Interviewer: A glutamate on a strand of bacterial cytidine deaminase stands out at this site, beside a hydrophobic patch.

The target sequence is: MKVDDILIEKARQAREHAYAPYSGFKVGAALLAQNGEIYTGCNVENASYGLTSCAERNAVFKAVCAGERKFERLALVTDLVNPAAPCGACRQVLAEFAPDLTVIMANTRGEKRITTVRELLPYAFTPADLKEVSNSYRLIEQK

The starting nanobody is: QVQLQESGGGLVQPGGSLRLSCAASGTIVKDFNMGWYRQAPGKERELVASISISGALRYAESVEGRFTISRDNVKNTLYLQMNSLKPEDTAMYYCRDIVLQSWGQGTQVTVSS

In silico complex, binder last:
């Protein structure tokens, strides 16, 4: 038994709770934190589509609210023939905390693809970029 | 079925060293977050050291610099090297697969003059 199989199963179970009345597209997520805890999420749609929250984002927020911000693996489960990748906004959310996070994109039929956040979102804007901007701004103001 | 078997405990004088071993079956130590916990009489079980699947290490403040967690992926074994042992390190030490929430039976470490 491998950790990826556990994450996929927990993501599959979480997917069953998805609130997706507008699209019918149900996604589950299972996020392994560095301390060994697993945080699950499912997508929660809103009639104002810009307020929809994806499964992986909800899993990250649950983990952060529980005091964990270091992540090592994420499983996403959909019921598509080709396993779905995170959307662009969720790639940026993942990159904030774990640019080297392994992302397992699985379906309910035994297919999976494995990648990293860094591969999904090359040149992501990160906290390091904000530190560099702040430092450059302070140096300019010194004259 | 996950089975974890600790060994290497015993009686040692203060300042001494011990190496604990945890032989695993039904799980692969490199594929799961693994840890050593201890329980002193009348206290709750506490994390001593852990190693994540990526190799990230974590130590309790009371043991940092004295204890080293490691694993041998060929032997499928988790280790805890304990140096500069103190009487307060006296406890039953347990190996754990953190993700599967599986425990070993424990090995007693007693530090006494």
């Amino acid at each position: 038994m491998k950790v990826d199989d556990i994450l996929i199963e927990k993501a599959r179970q979480a997917r069953e709770h998805a609130y997706a009345p507008y699209s019918g597209f149900k996604v589950g997520a299972a996020l392994l934190a560095q301390n060994g805890e697993i945080y699950t999420g499912c997508n929660v749609e809103n009639a104002s589509y810009g307020l929809t929250s994806c499964a992986e984002r909800n899993a990250v927020f649950k983990a952060v609210c529980a005091g964990e911000r270091k992540f090592e693996r994420l499983a996403l489960v959909t019921d598509l023939v080709n396993p779905a990748a995170p959307c662009g906004a969720c790639r940026q959310v993942l990159a904030e905390f774990a640019p080297d996070l392994t992302v397992i994109m699985a379906n309910t039929r035994g297919e999976k693809r494995i990648t990293t956040v860094r591969e999904l979102l090359p040149y992501a804007f990160t906290p390091a970029d904000l530190k560099e901007v702040s430092n450059s701004y302070r140096l300019i103001e010194q004259k | 079925q996950v089975q974890l078997q600790e060994s290497g405990g015993g009686l040692v004088q203060p300042g001494g060293s011990l190496r604990l071993s945890c032989a695993a079956s039904g799980t692969i130590v490199k594929d799961f977050n693994m840890g050593w916990y201890r329980q002193a009489p009348g206290k709750e079980r506490e994390l001593v050291a852990s190693i994540s699947i990526s190799g990230a290490l974590r130590y309790a403040e009371s043991v940092e610099g004295r204890f080293t967690i490691s694993r041998d992926n060929v032997k499928n074994t988790l280790y805890l090297q304990m140096n500069s042992l103190k009487p307060e390190d006296t406890a039953m030490y347990y190996c754990r697969d953190i993700v599967l929430q599986s425990w070993g039976q424990g090995t007693q470490v007693t530090v006494s003059s």

How do they meet?

Designer: Numbering each chain sequentially, that glutamate is Glu72, and the binder's CDR2 hydrogen-bonds to it. CDR1 and CDR3 lie against the target's N-terminal helix and Gly36. Structures and outcomes alike are computed, not measured.

Interviewer: The first trial is N33V, in CDR1. Binder Asn33 hydrogen-bonds to the backbone of target Gln34 and rests on Gly36. What happens?

Designer: The modelled interface improves, making this the reference, the design that further edits build on. Valine loses the bond but keeps Gly36. Binder Ile53 trades target Leu32 and Arg73 for Val3, and binder Ser54's backbone bonds to Glu72, so the gain may come from CDR2 resettling.

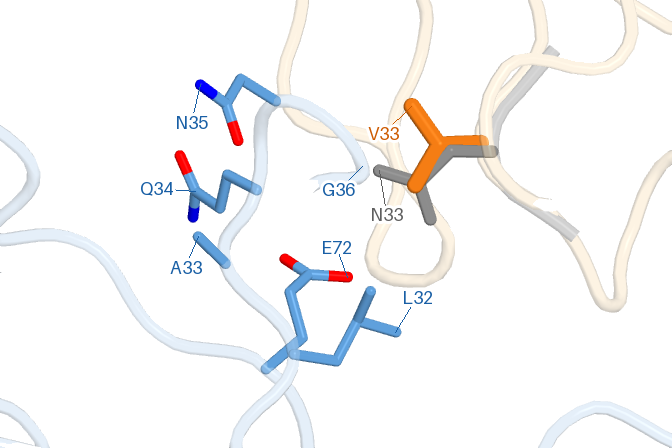
N33V near target Gln34 and Gly36, with the old side chain gray, the new one orange and target residues blue. In every panel, a dashed line is a polar contact in that particular model; only those that persist from model to model count as bonds in the text.

Interviewer: And I53V, in CDR2? The isoleucine touches target Val3, and its backbone bonds to Glu72.

Designer: It is predicted to be harmless, and the reference stays. The Val3 contact goes while the bond survives, suggesting that this contact is dispensable.

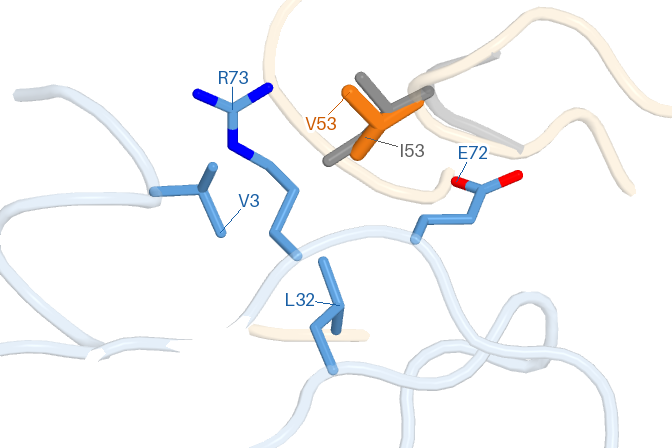
I53V near target Val3 and Glu72.

Interviewer: Binder Ser52 lies against target Gln34 and hydrogen-bonds to Glu72. What does S52H do?

Designer: The variant is far less likely to bind, by the model. It cannot be placed reliably, perhaps because the ring crowds a space suited to a small hydroxyl.

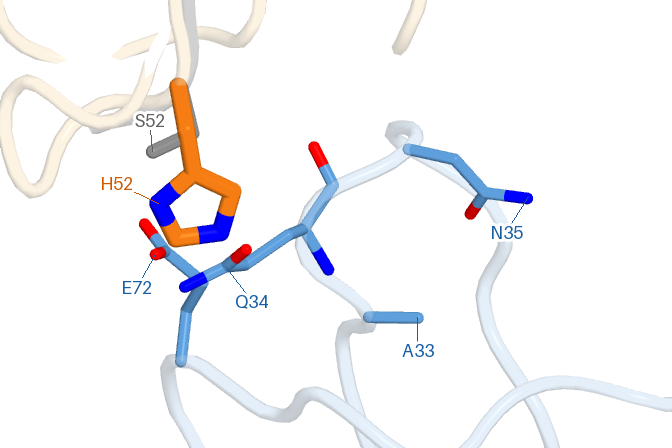
S52H laid onto the earlier design's pose, near target Gln34 and Glu72.

Interviewer: What about S54K? That serine bonds to target Glu72 through both backbone and side chain.

Designer: The edit is predicted to be helpful and joins the reference. Lysine keeps the backbone bond, lies along Glu72 and hydrogen-bonds to the backbone of target Asp100, while binder Ile53 regains target Leu32. Length and positive charge probably suit this acidic corner.

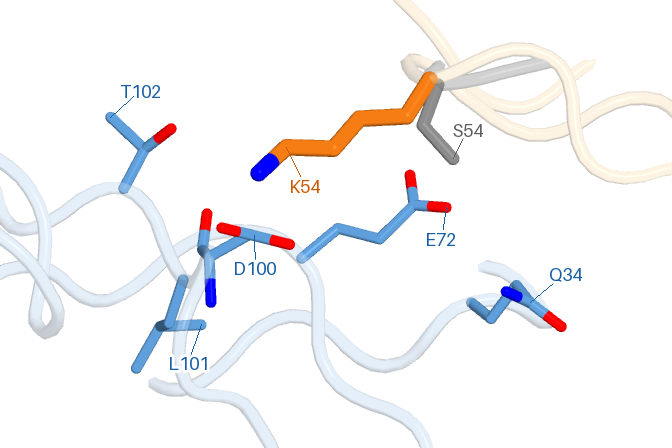
S54K near target Glu72 and Asp100.

Interviewer: Binder Asp31 only grazes target Val3. How does D31M fare?

Designer: The modelled interface deteriorates sharply. Methionine finds no lasting partner, binder Phe32 loses target Met1, and binder Leu100 loses target Met1 and Ile6. The aspartate may help position the loops.

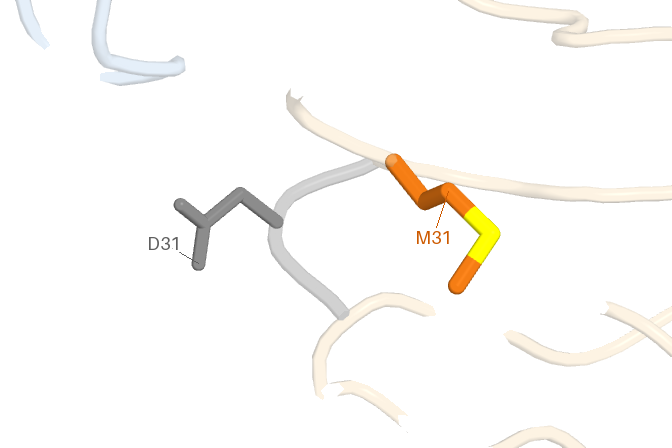
D31M, with the old binder laid onto the new pose and no target residue close enough to draw.

Interviewer: And R58Q, where the arginine brushes target Gln34, Asn35 and Glu68?

Designer: Predicted binding is about the same, so the reference stands. Glutamine makes no stable contact, which suggests those light touches contribute little.

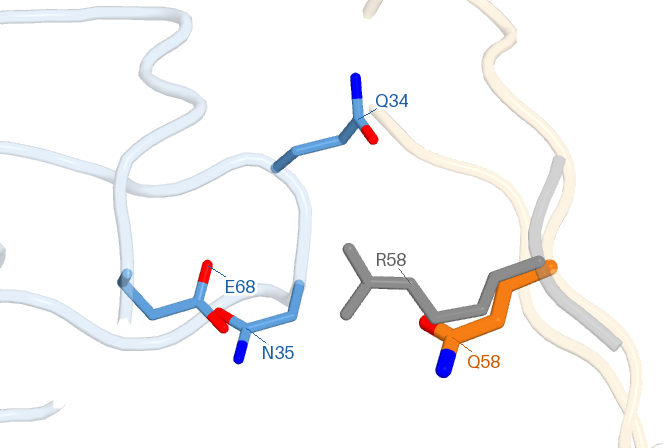
R58Q near target Gln34, Asn35 and Glu68.

Interviewer: S52R replaces the serine that meets target Gln34 and Glu72. What follows?

Designer: This is expected to be a much weaker binder. No trustworthy pose emerges. Arginine could in principle pair with glutamate, but it probably lacks room here.

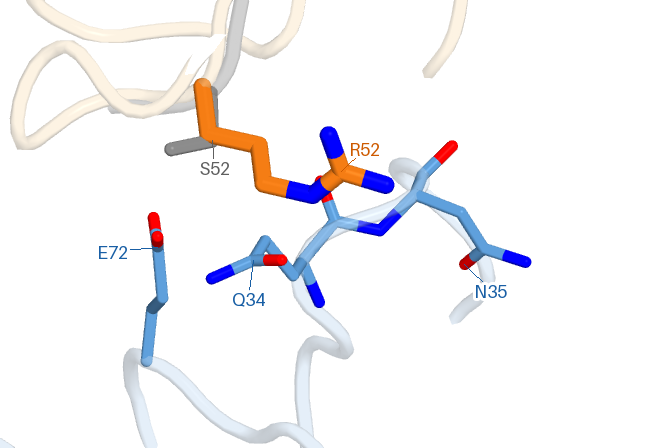
S52R laid onto the earlier design's pose, near target Gln34 and Glu72.

Interviewer: Binder Phe32 covers target Met1, Lys2, Val3 and Ile6. What about F32L?

Designer: It is predicted to be harmless, but is not kept. Leucine just skims Val3, while binder Val99 gains target Gly36 and binder Ile53 loses target Leu32. The ring may be worth less than its contacts suggest.

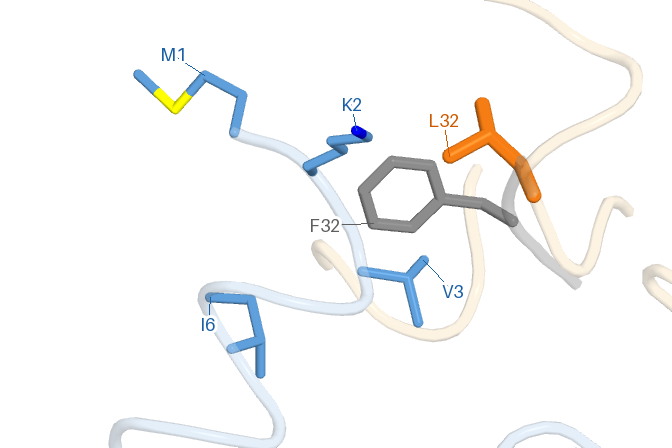
F32L near target Met1, Lys2, Val3 and Ile6.

Interviewer: And F32G, which removes that same side chain from the target's N-terminus altogether?

Designer: It is more likely to bind, by the model, and becomes the reference. Glycine hardly reaches target Val3, but binder Gly26's backbone now bonds to target Lys2, and binder Asp31 and Val99 settle on target Met1 and Val3, respectively. Binder Ile53 and Leu100 give up target Leu32 and Met1. Less bulk or more flexibility may let the loops seat better.

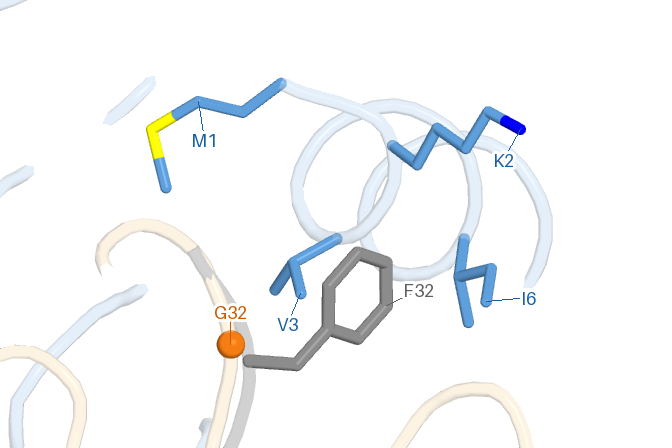
F32G near target Met1, Lys2, Val3 and Ile6.

Interviewer: In CDR3, Val99 now nestles against target Val3, Ile6 and Gly36. What does V99Y do?

Designer: It is predicted to be very harmful. The binder's placement becomes uncertain, plausibly because tyrosine is too large for this hydrophobic spot.

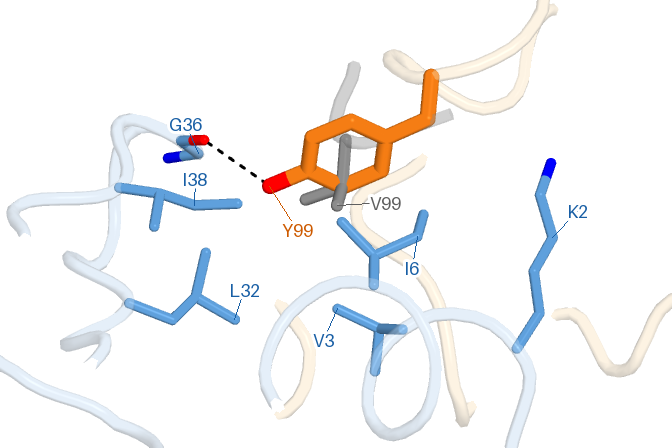
V99Y near target Val3, Ile6 and Gly36.

Interviewer: And V99L, against those same residues?

Designer: The modelled interface deteriorates greatly. Leucine retains only target Val3, and binder Ile98 loses target Gly36. Valine's compact shape seems to matter beyond its hydrophobicity.

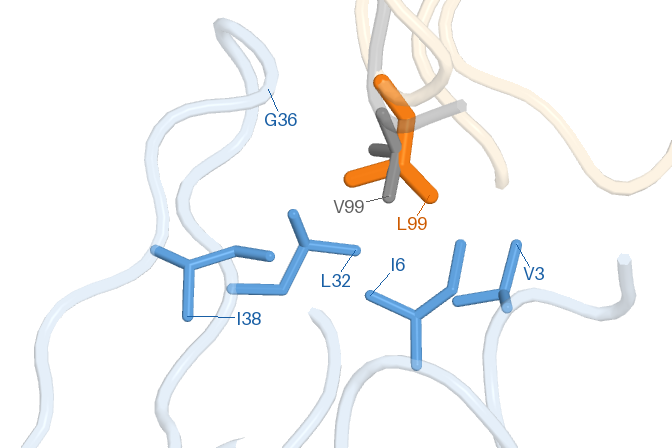
V99L near target Val3, Ile6 and Gly36.

Interviewer: How about S52M, at the serine beside target Gln34 and Glu72?

Designer: A far weaker binder is expected. Methionine touches target Leu32, Gln34 and Glu72, and new contacts include a salt bridge from binder Arg58 to target Glu68. But serine's hydrogen bond is gone, and binder Val33 and Ala56 leave target Gly36 and Gln34. Bulk probably displaces the loops.

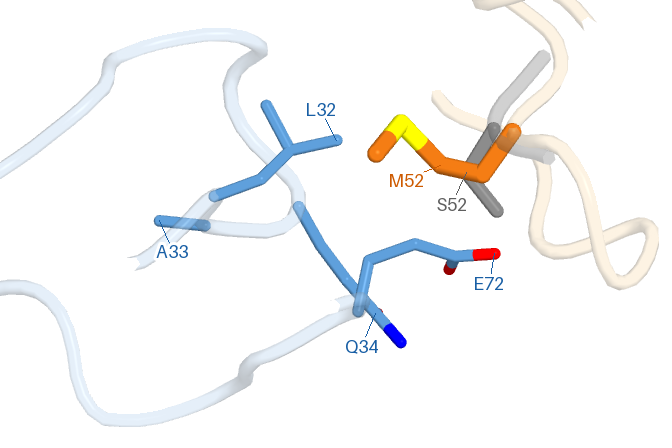
S52M near target Leu32, Gln34 and Glu72.

Interviewer: Binder Leu100 leans on target Lys2 and Ile6. What happens with L100T?

Designer: It is predicted to be harmful. Threonine scarcely meets Ile6, binder Asp31 loses target Met1, and binder Gly26 switches its bond from Lys2 to Met1's backbone. The shorter, more polar side chain probably covers the helix poorly.

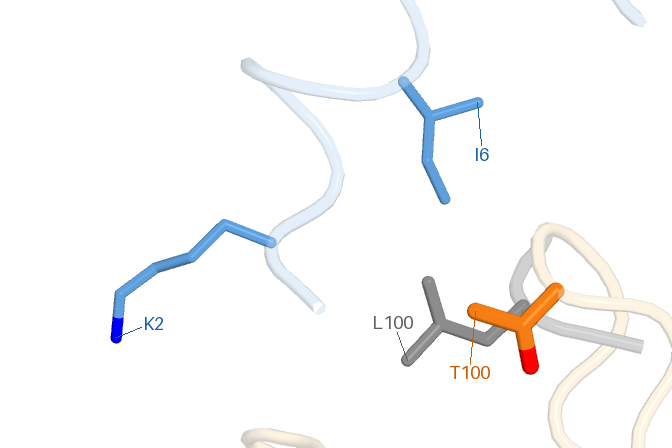
L100T near target Lys2 and Ile6.

Interviewer: And A56D, where the alanine sits against target Gln34?

Designer: Binding is less likely, by the model. Aspartate keeps that contact and adds a hydrogen bond to Gln34, but it lies near target Glu72, so repulsion may outweigh the gain.

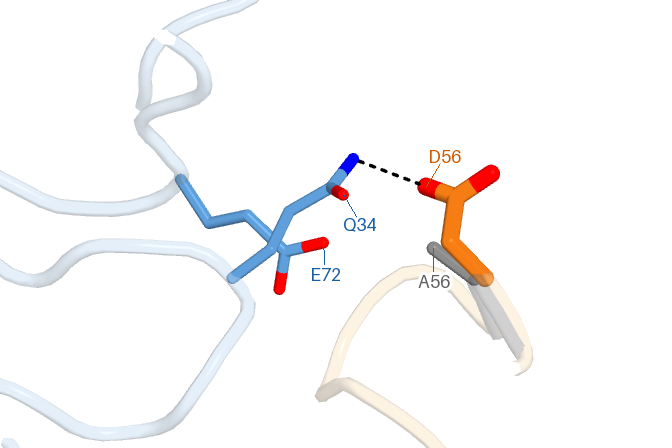
A56D near target Gln34 and Glu72.

Interviewer: What does D31M do in this reference, where the aspartate rests on target Met1?

Designer: It is again predicted to be very harmful. Methionine holds no steady contact, and binder Gly26 loses its bond to target Lys2. That fits a role for aspartate in organizing CDR1.

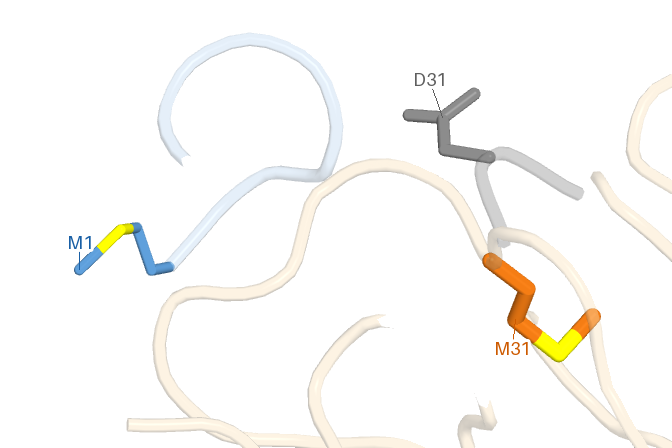
D31M near target Met1.

Interviewer: Binder Ile53 now engages the target through its backbone bond to Glu72. What about I53N?

Designer: The variant is much less likely to bind, by the model, and has no dependable pose. The contacts don't explain this. Since valine is tolerated in an earlier reference, a branched hydrophobic residue may support the loop.

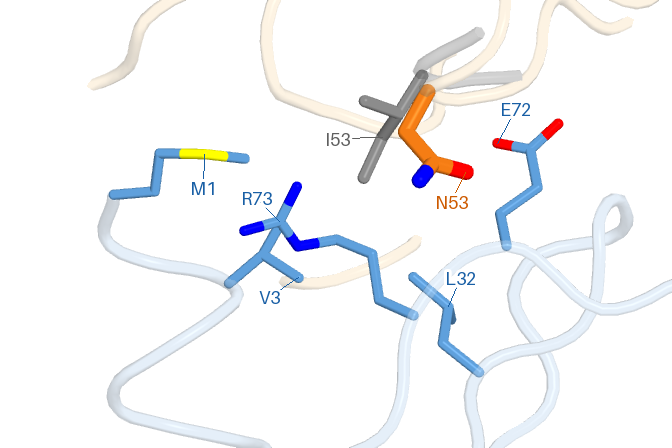
I53N laid onto the earlier design's pose, near target Val3, Leu32 and Glu72.

Interviewer: And L100S, replacing the leucine on target Lys2 and Ile6?

Designer: The modelled interface deteriorates. Serine only brushes Ile6. Binder Val99 gains target Leu32, but binder Gly26 and Asp31 let go of target Lys2 and Met1. As with threonine, lost hydrophobic cover is the likely cause.

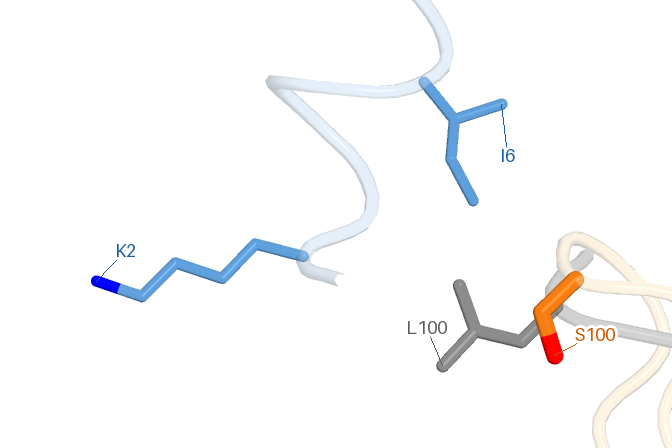
L100S near target Lys2 and Ile6.

Interviewer: Which design comes out best overall?

Designer: F32G/N33V/S54K, which has a confidently modelled interface and is expected to be a much stronger binder than the start.

Its sequence is: QVQLQESGGGLVQPGGSLRLSCAASGTIVKDGVMGWYRQAPGKERELVASISIKGALRYAESVEGRFTISRDNVKNTLYLQMNSLKPEDTAMYYCRDIVLQSWGQGTQVTVSS

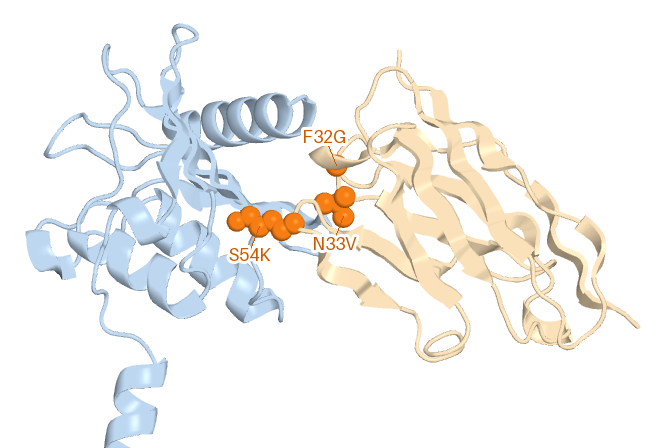
The whole final complex, with the target pale blue, the binder pale orange and F32G/N33V/S54K as orange spheres.

Interviewer: What does this target want from a binder?

Designer: The predictions favor a CDR2 built around target Glu72: a small hydrogen-bonding serine at binder position 52, isoleucine or valine at 53, and a lysine at 54 that reaches target Asp100. Against the target's N-terminal helix they favor compact valine at 99 and hydrophobic leucine at 100, with aspartate at 31 and glycine at 32. Binder Val33 and Ile98 cover target Gly36.

They disfavor larger side chains at binder positions 52 and 99, asparagine at 53, negative charge at 56, small polar residues at 100 and methionine at 31.